The starting design was an antibody Fv directed at an anti-sigma factor antagonist from Eubacteriales. Its heavy chain (HC) gripped the end of a helix, its light chain (LC) lay across neighbouring strands, and both closed around a target loop.

Target: MRYCHVRNRCLVIRLPGEIDHCQAEAIREECEIMFMKAIIQDVIFDFTAVNFMDSSGIGLILGRLRQVSPIGGNVYLFGGSPSMRKMWEMSGILGKVTVLDTVEEMKEVYE

Starting design: VH: QVQLQQSGAELVRPGTSVKVSCKASGYTFTLQYDEWIKQRPGQGLEWIGVINIDSGVTNYNEKFRVKATLTADKSSSTAYMQLSSLTSDDSAVYFCARRQQLYWGQGTLVTVSA VL: DIVMTQAAPSVPVTPGESVSISCRSSKSLLLFKDDYRLFWFLQRPGQSPQVLIYRGSNRASGVPDRFSGSGSGTAFTLRISRVEAEDVGVYYCMQNLEDTNTFGSGTRLEIK

The structures and binding changes described here were predicted by computation, not observed. Numbering is sequential along each chain rather than by an antibody scheme, and residues without an HC or LC label belong to the target.

HC Y33, HC N52 and HC S55 hydrogen-bonded to the backbone between F35 and I40. Both chains touched I71, LC F32 rested against Y76 and L100, and salt bridges joined LC R37 to D42 and LC D99 to R9.

The first mutant combined V to I at HC position 50 with R to Y at LC position 55. The valine had touched I39, while the arginine lay against G72 and hydrogen-bonded to N74. Predicted affinity worsened sharply, and the starting design remained the current lead. No reliable pose emerged, though a rigid ring may have fitted poorly where the flexible arginine had reached.

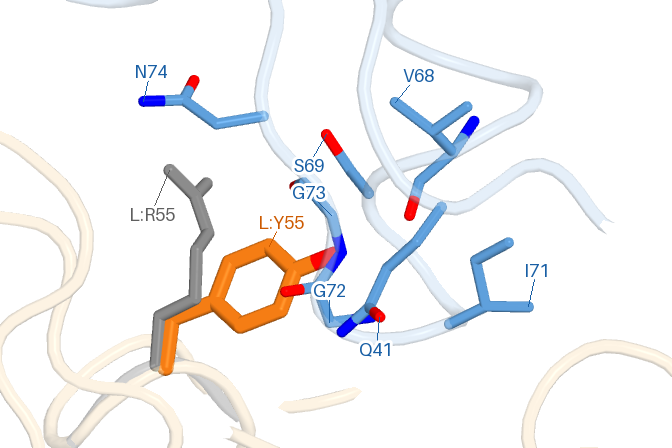
R to Y at LC position 55, overlaid on the earlier pose near target G72 and N74, with the old side chain gray, the new one orange and target residues blue. Each close-up shows one of several predicted models, with close polar atoms joined by dashes; the text follows the consensus of the predictions, so the two can differ.

Next came V to L at HC position 57, which had grazed K37 and I39, and L to F at LC position 97, whose backbone bonded to R9. The calculation suggested essentially unchanged binding, and neither was kept. The leucine reached A38 and I39 without evident benefit, and the backbone bond survived the change of side chain.

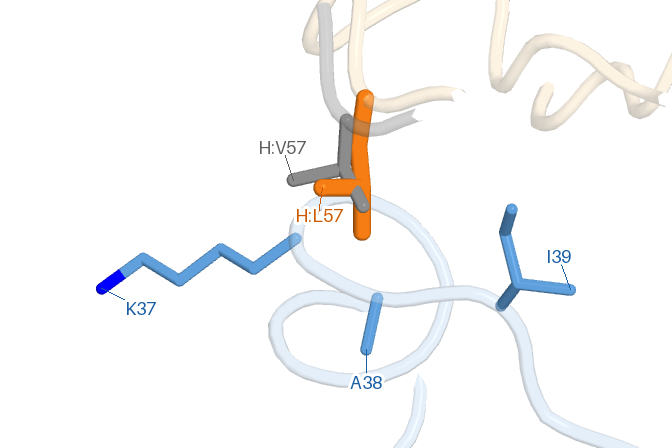
V to L at HC position 57, beside target K37, A38 and I39.

D to N at HC position 54 and Q to P at HC position 100 altered residues resting on M36 and I71, respectively. With these in place, predicted binding rose, and the mutant became the current lead. The asparagine stayed on M36, the proline met P70, and HC N52 gained a bond to the F35 backbone. Removing a charge beside methionine or stiffening the binder loop could each have helped.

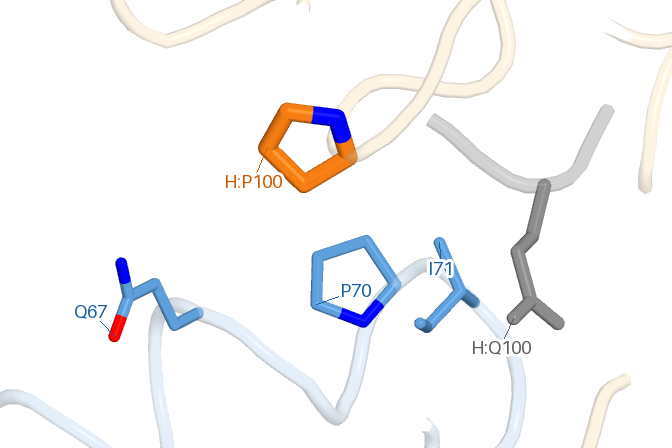
Q to P at HC position 100 near target P70 and I71, with the old binder overlaid on the new pose.

F to I at LC position 32 was paired with L to Y at LC position 97. The phenylalanine had covered Y76, T98, L100, E105 and E108, and the leucine backbone had bonded to R9. Modelled binding improved, and both were carried forward. The isoleucine kept all those neighbours but T98, which LC K33 took up while forming salt bridges to D101 and E105. Those gains may have outweighed the loss of backbone bonds from LC positions 96 and 97 to R9; the tyrosine itself made no stable contact.

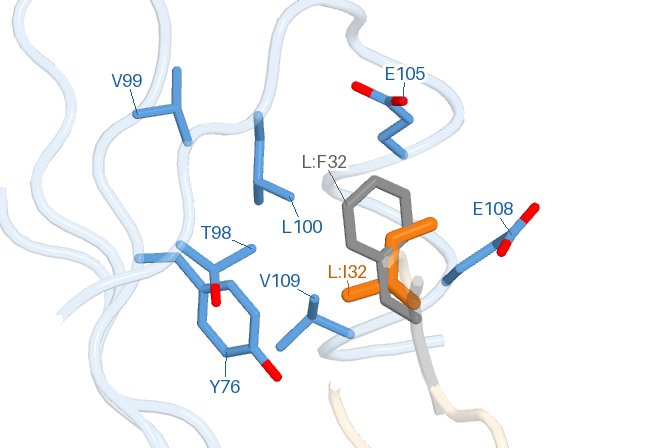
F to I at LC position 32, among target Y76, T98, L100, E105 and E108.

Y to V at HC position 33 removed a side chain bonded to the A38 and I40 backbone, while N to I at HC position 54 changed a neighbour of M36. Predicted affinity was roughly maintained, and the current lead stood. The isoleucine still touched M36, but the valine only brushed I39. New hydrogen bonds from HC R99 to Q41 and HC Q101 to I71 perhaps compensated.

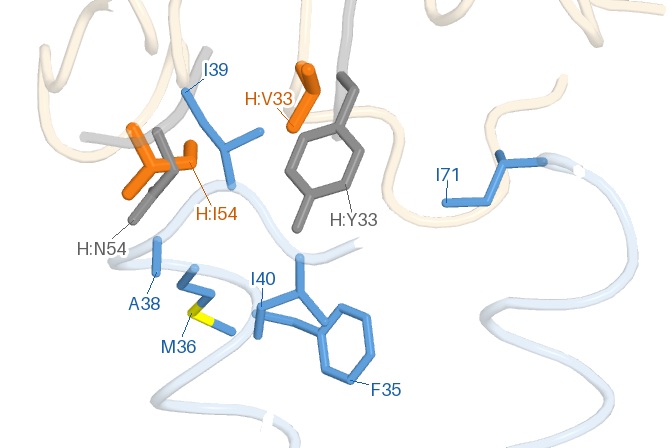
Y to V at HC position 33 and N to I at HC position 54, near target M36, A38, I39 and I40.

Another mutant carried N to G at HC position 54, beside M36, and I to F at LC position 32, on the patch around Y76 and L100. The calculation suggested poorer binding, and it was dropped. Glycine scarcely reached M36, and as phenylalanine reclaimed T98, LC K33 lost that contact and both salt bridges. Either loss could have contributed.

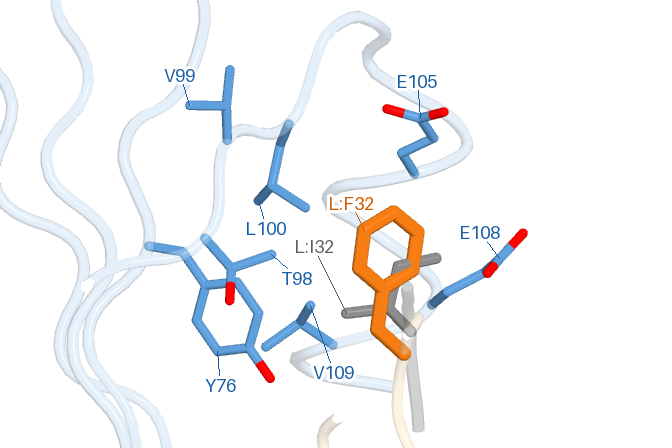
I to F at LC position 32, near target Y76, T98, L100 and E105.

N to W at HC position 59 came with D to N at LC position 35. The original asparagine had skimmed I39, and the aspartate had bonded to N74 and Y76 despite the nearby negative charge of D42. With both in place, predicted binding fell steeply, and they were discarded. Tryptophan settled on I39, and the new asparagine bonded to N74 and T98. These contacts did not explain the fall.

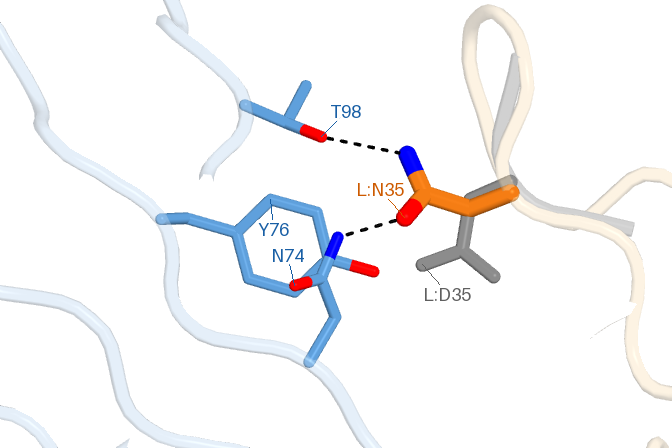
D to N at LC position 35, beside target N74, Y76 and T98.

L to I at HC position 31, previously without a stable contact, accompanied F to Y at LC position 39, which had rested on I71 and G72. Modelled binding was impaired, and neither was retained. The isoleucine reached F35 and M36, and the tyrosine bonded to the I71 and G72 backbone, but HC S55 lost its bond to K37. Accommodating the hydroxyl may have shifted the interface.

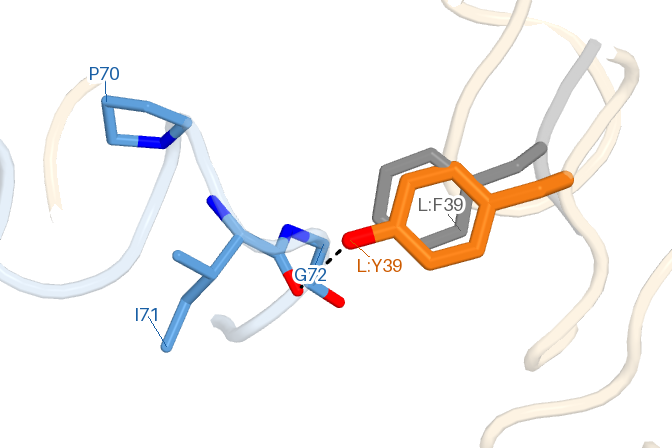
F to Y at LC position 39, against target P70, I71 and G72.

S to T at HC position 55 was tried with L to P at LC position 31. The serine had bonded to the K37 backbone, and the leucine had lightly touched Y76, E108 and V109. Predicted affinity worsened greatly, and the pair was dropped. Threonine lay on M36 instead, and HC Y33 and HC N52 also lost bonds to the target backbone. Either the added branch or proline's constraint may have displaced this network.

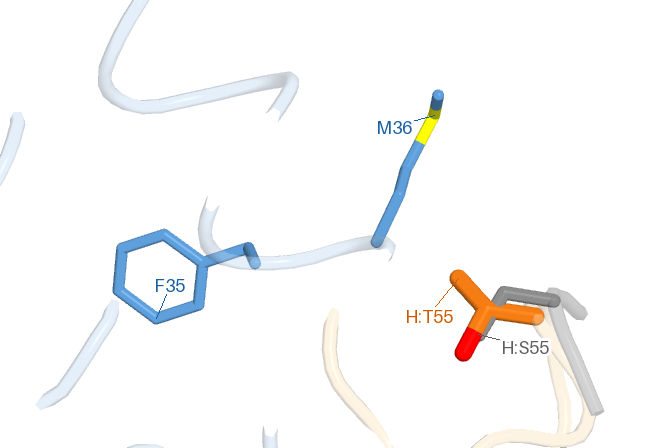
S to T at HC position 55 near target F35 and M36, with the old binder overlaid on the new pose.

S to L at HC position 55 again changed the partner of K37, this time alongside R to D at LC position 37, which had paired with D42 and bonded to Y76. The calculation suggested far poorer binding, leaving the current lead unchanged. No dependable pose was found. Plausibly, the aspartate repelled D42, and leucine could not replace the serine's hydrogen bond.

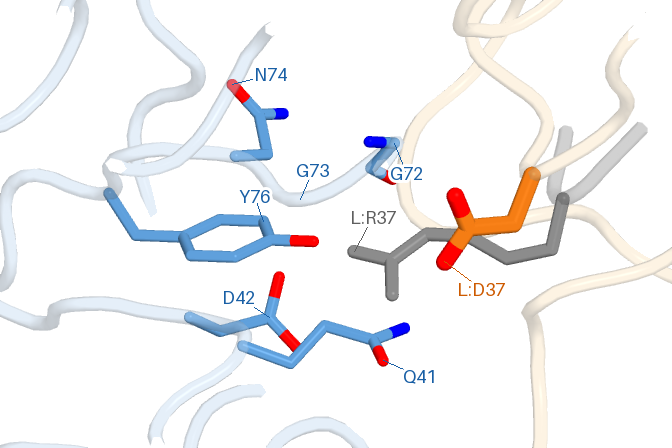
R to D at LC position 37, overlaid on the earlier pose near target D42 and Y76.

Two earlier replacements were then combined: Y to V at HC position 33, the partner of A38 and I40, and D to N at LC position 35, the partner of N74 and Y76. Predicted binding stayed about level, and neither was adopted. Valine touched I39, asparagine bonded to N74 and T98, and HC R99 picked up bonds to I40 and Q41. This tolerance cast suspicion on the tryptophan at HC position 59 in the earlier steep fall, without proving it responsible.

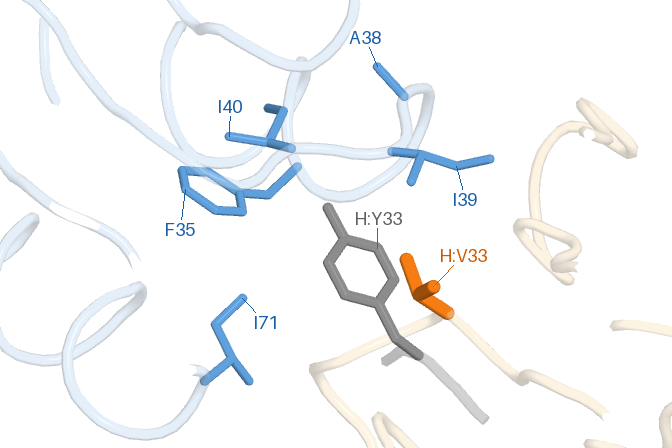
Y to V at HC position 33, beside target A38, I39 and I40.

R to Q at HC position 99, which had touched I71, was joined by I to F at LC position 32, on the Y76 and L100 patch. Modelled binding was broadly preserved, and the current lead stayed. Glutamine kept the I71 contact, while phenylalanine again met T98 and LC K33 lost T98 and D101. Phenylalanine therefore seemed acceptable in some combinations, unless removing the arginine had masked its cost.

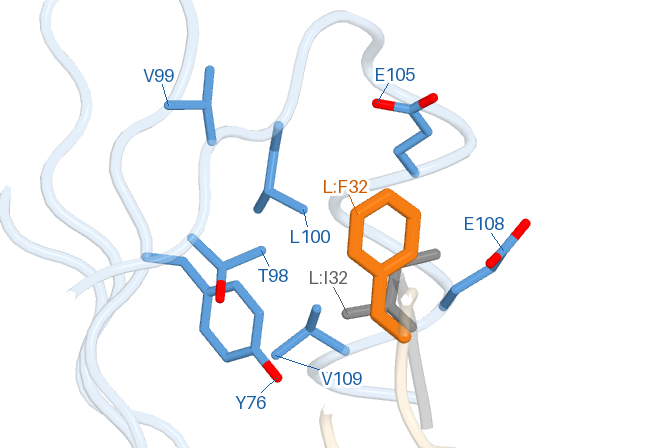
I to F at LC position 32, among target Y76, T98, L100 and E108.

L to F at HC position 31 and Y to R at HC position 33 followed. The leucine had lacked a stable partner, whereas the tyrosine lay on A38 and I39 and bonded to A38 and I40. Predicted affinity worsened, and both were set aside. Phenylalanine reached F35 and M36, and arginine kept only the I40 bond. Since valine had been tolerated at HC position 33, the new charge or the change at HC position 31 seemed likelier causes than loss of the ring.

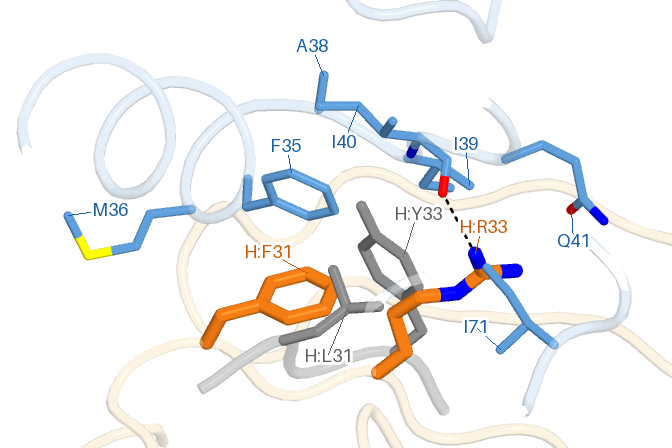
Y to R at HC position 33 and L to F at HC position 31, near target F35, M36, A38 and I40.

R to L at HC position 99, beside I71, was paired with R to K at LC position 37, the partner of D42 and Y76. The calculation suggested better binding, and this mutant became the current lead. Lysine preserved the salt bridge and bonded to the G72 backbone in place of Y76, while leucine only grazed I71. LC D34 gained a bond to T98, and LC L31 met V109. The smaller cation may have let its loop settle, though shedding a charge near I71 could also have helped.

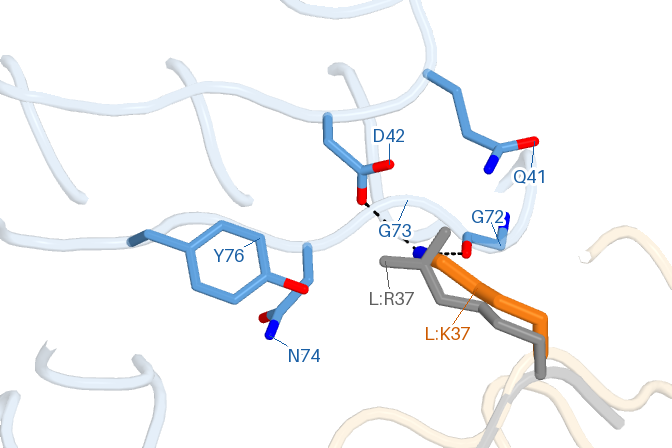
R to K at LC position 37, near target D42, G72 and Y76.

D to N at LC position 34 and Y to R at LC position 54 altered a hydrogen bond to T98 and a contact with S69, respectively. With these in place, predicted binding held about level, and neither was kept. The asparagine had no lasting contact and LC R55 lost its N74 bond, but the new arginine lay on P70 and bonded to its backbone. Gains and losses apparently balanced.

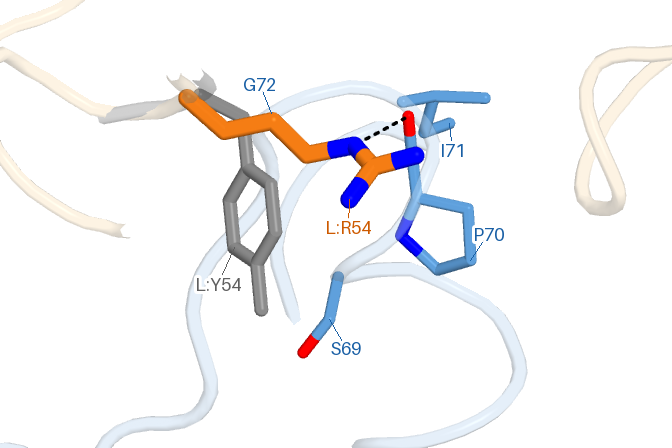
Y to R at LC position 54, along target S69, P70, I71 and G72.

Q to W at HC position 32, which had no stable partner, came with N to F at HC position 59, at the edge of I39. Modelled binding was essentially preserved, and the current lead stood. Tryptophan reached M36, and phenylalanine touched R9 and I39, suggesting that extra aromatic contact here was not enough to bring a gain.

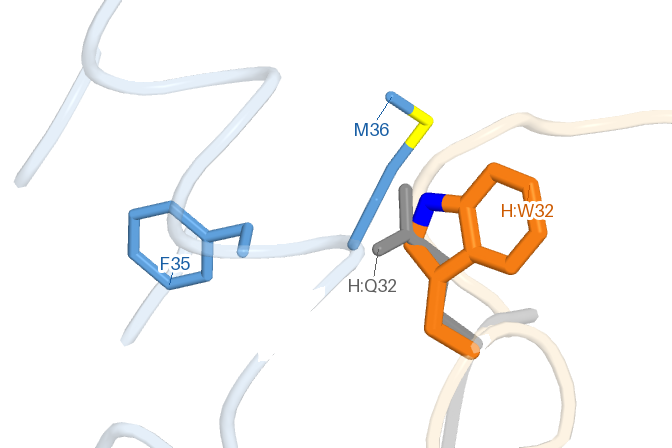
Q to W at HC position 32, beside target F35 and M36.

I to E at LC position 32 was combined with D to A at LC position 99. The isoleucine had nestled among Y76, L100, E105 and E108, and the aspartate had formed a salt bridge with R9. Predicted affinity worsened drastically, and the mutant was discarded. It had no trustworthy pose, but placing a carboxylate beside two glutamates and removing an ion pair were both plausible penalties.

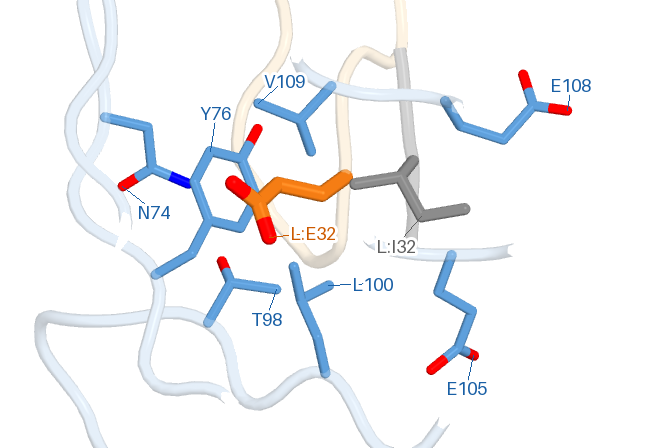
I to E at LC position 32, overlaid on the earlier pose near target Y76, L100, E105 and E108.

The best design overall carried D to N at HC position 54, R to L at HC position 99, Q to P at HC position 100, F to I at LC position 32, R to K at LC position 37 and L to Y at LC position 97. It was predicted to bind far better than the start, with a confidently modelled interface.

Final design: VH: QVQLQQSGAELVRPGTSVKVSCKASGYTFTLQYDEWIKQRPGQGLEWIGVININSGVTNYNEKFRVKATLTADKSSSTAYMQLSSLTSDDSAVYFCARLPQLYWGQGTLVTVSA VL: DIVMTQAAPSVPVTPGESVSISCRSSKSLLLIKDDYKLFWFLQRPGQSPQVLIYRGSNRASGVPDRFSGSGSGTAFTLRISRVEAEDVGVYYCMQNYEDTNTFGSGTRLEIK

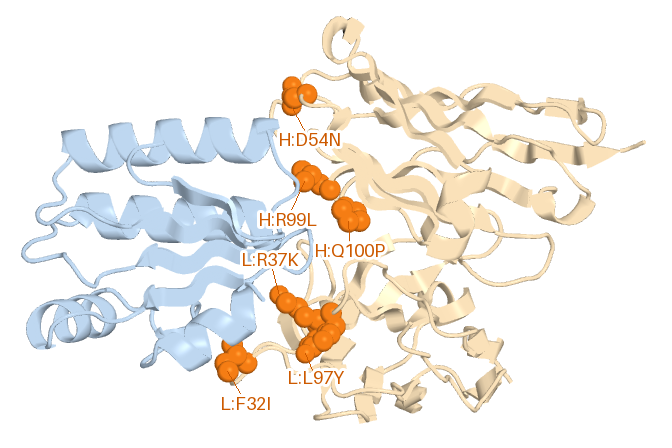
The whole final complex, with the target pale blue, the binder pale orange and side chains that differ from the start as orange spheres.

Because replacements came in pairs, individual preferences remained inferences. At the helix end, the predictions favored small polar side chains that bonded to the target backbone, HC N52 and HC S55, with asparagine at HC position 54 against M36. HC position 33 accepted tyrosine or valine. Around P70 and I71, they favored nonpolar residues: HC L99, HC P100 and LC F39.

Across the strands, the predictions favored a hydrophobic residue at LC position 32, with isoleucine apparently leaving LC K33 room to reach D101 and E105. They also favored a cation at LC position 37 facing D42, an acid at LC position 99 facing R9, and LC R55 beside N74. The choices to avoid were acids at LC positions 32 and 37, larger side chains at HC position 55, and, more tentatively, proline at LC position 31, tyrosine at LC position 55 and tryptophan at HC position 59. Added contact alone counted for less in the predictions than matched charges and an intact network of backbone hydrogen bonds.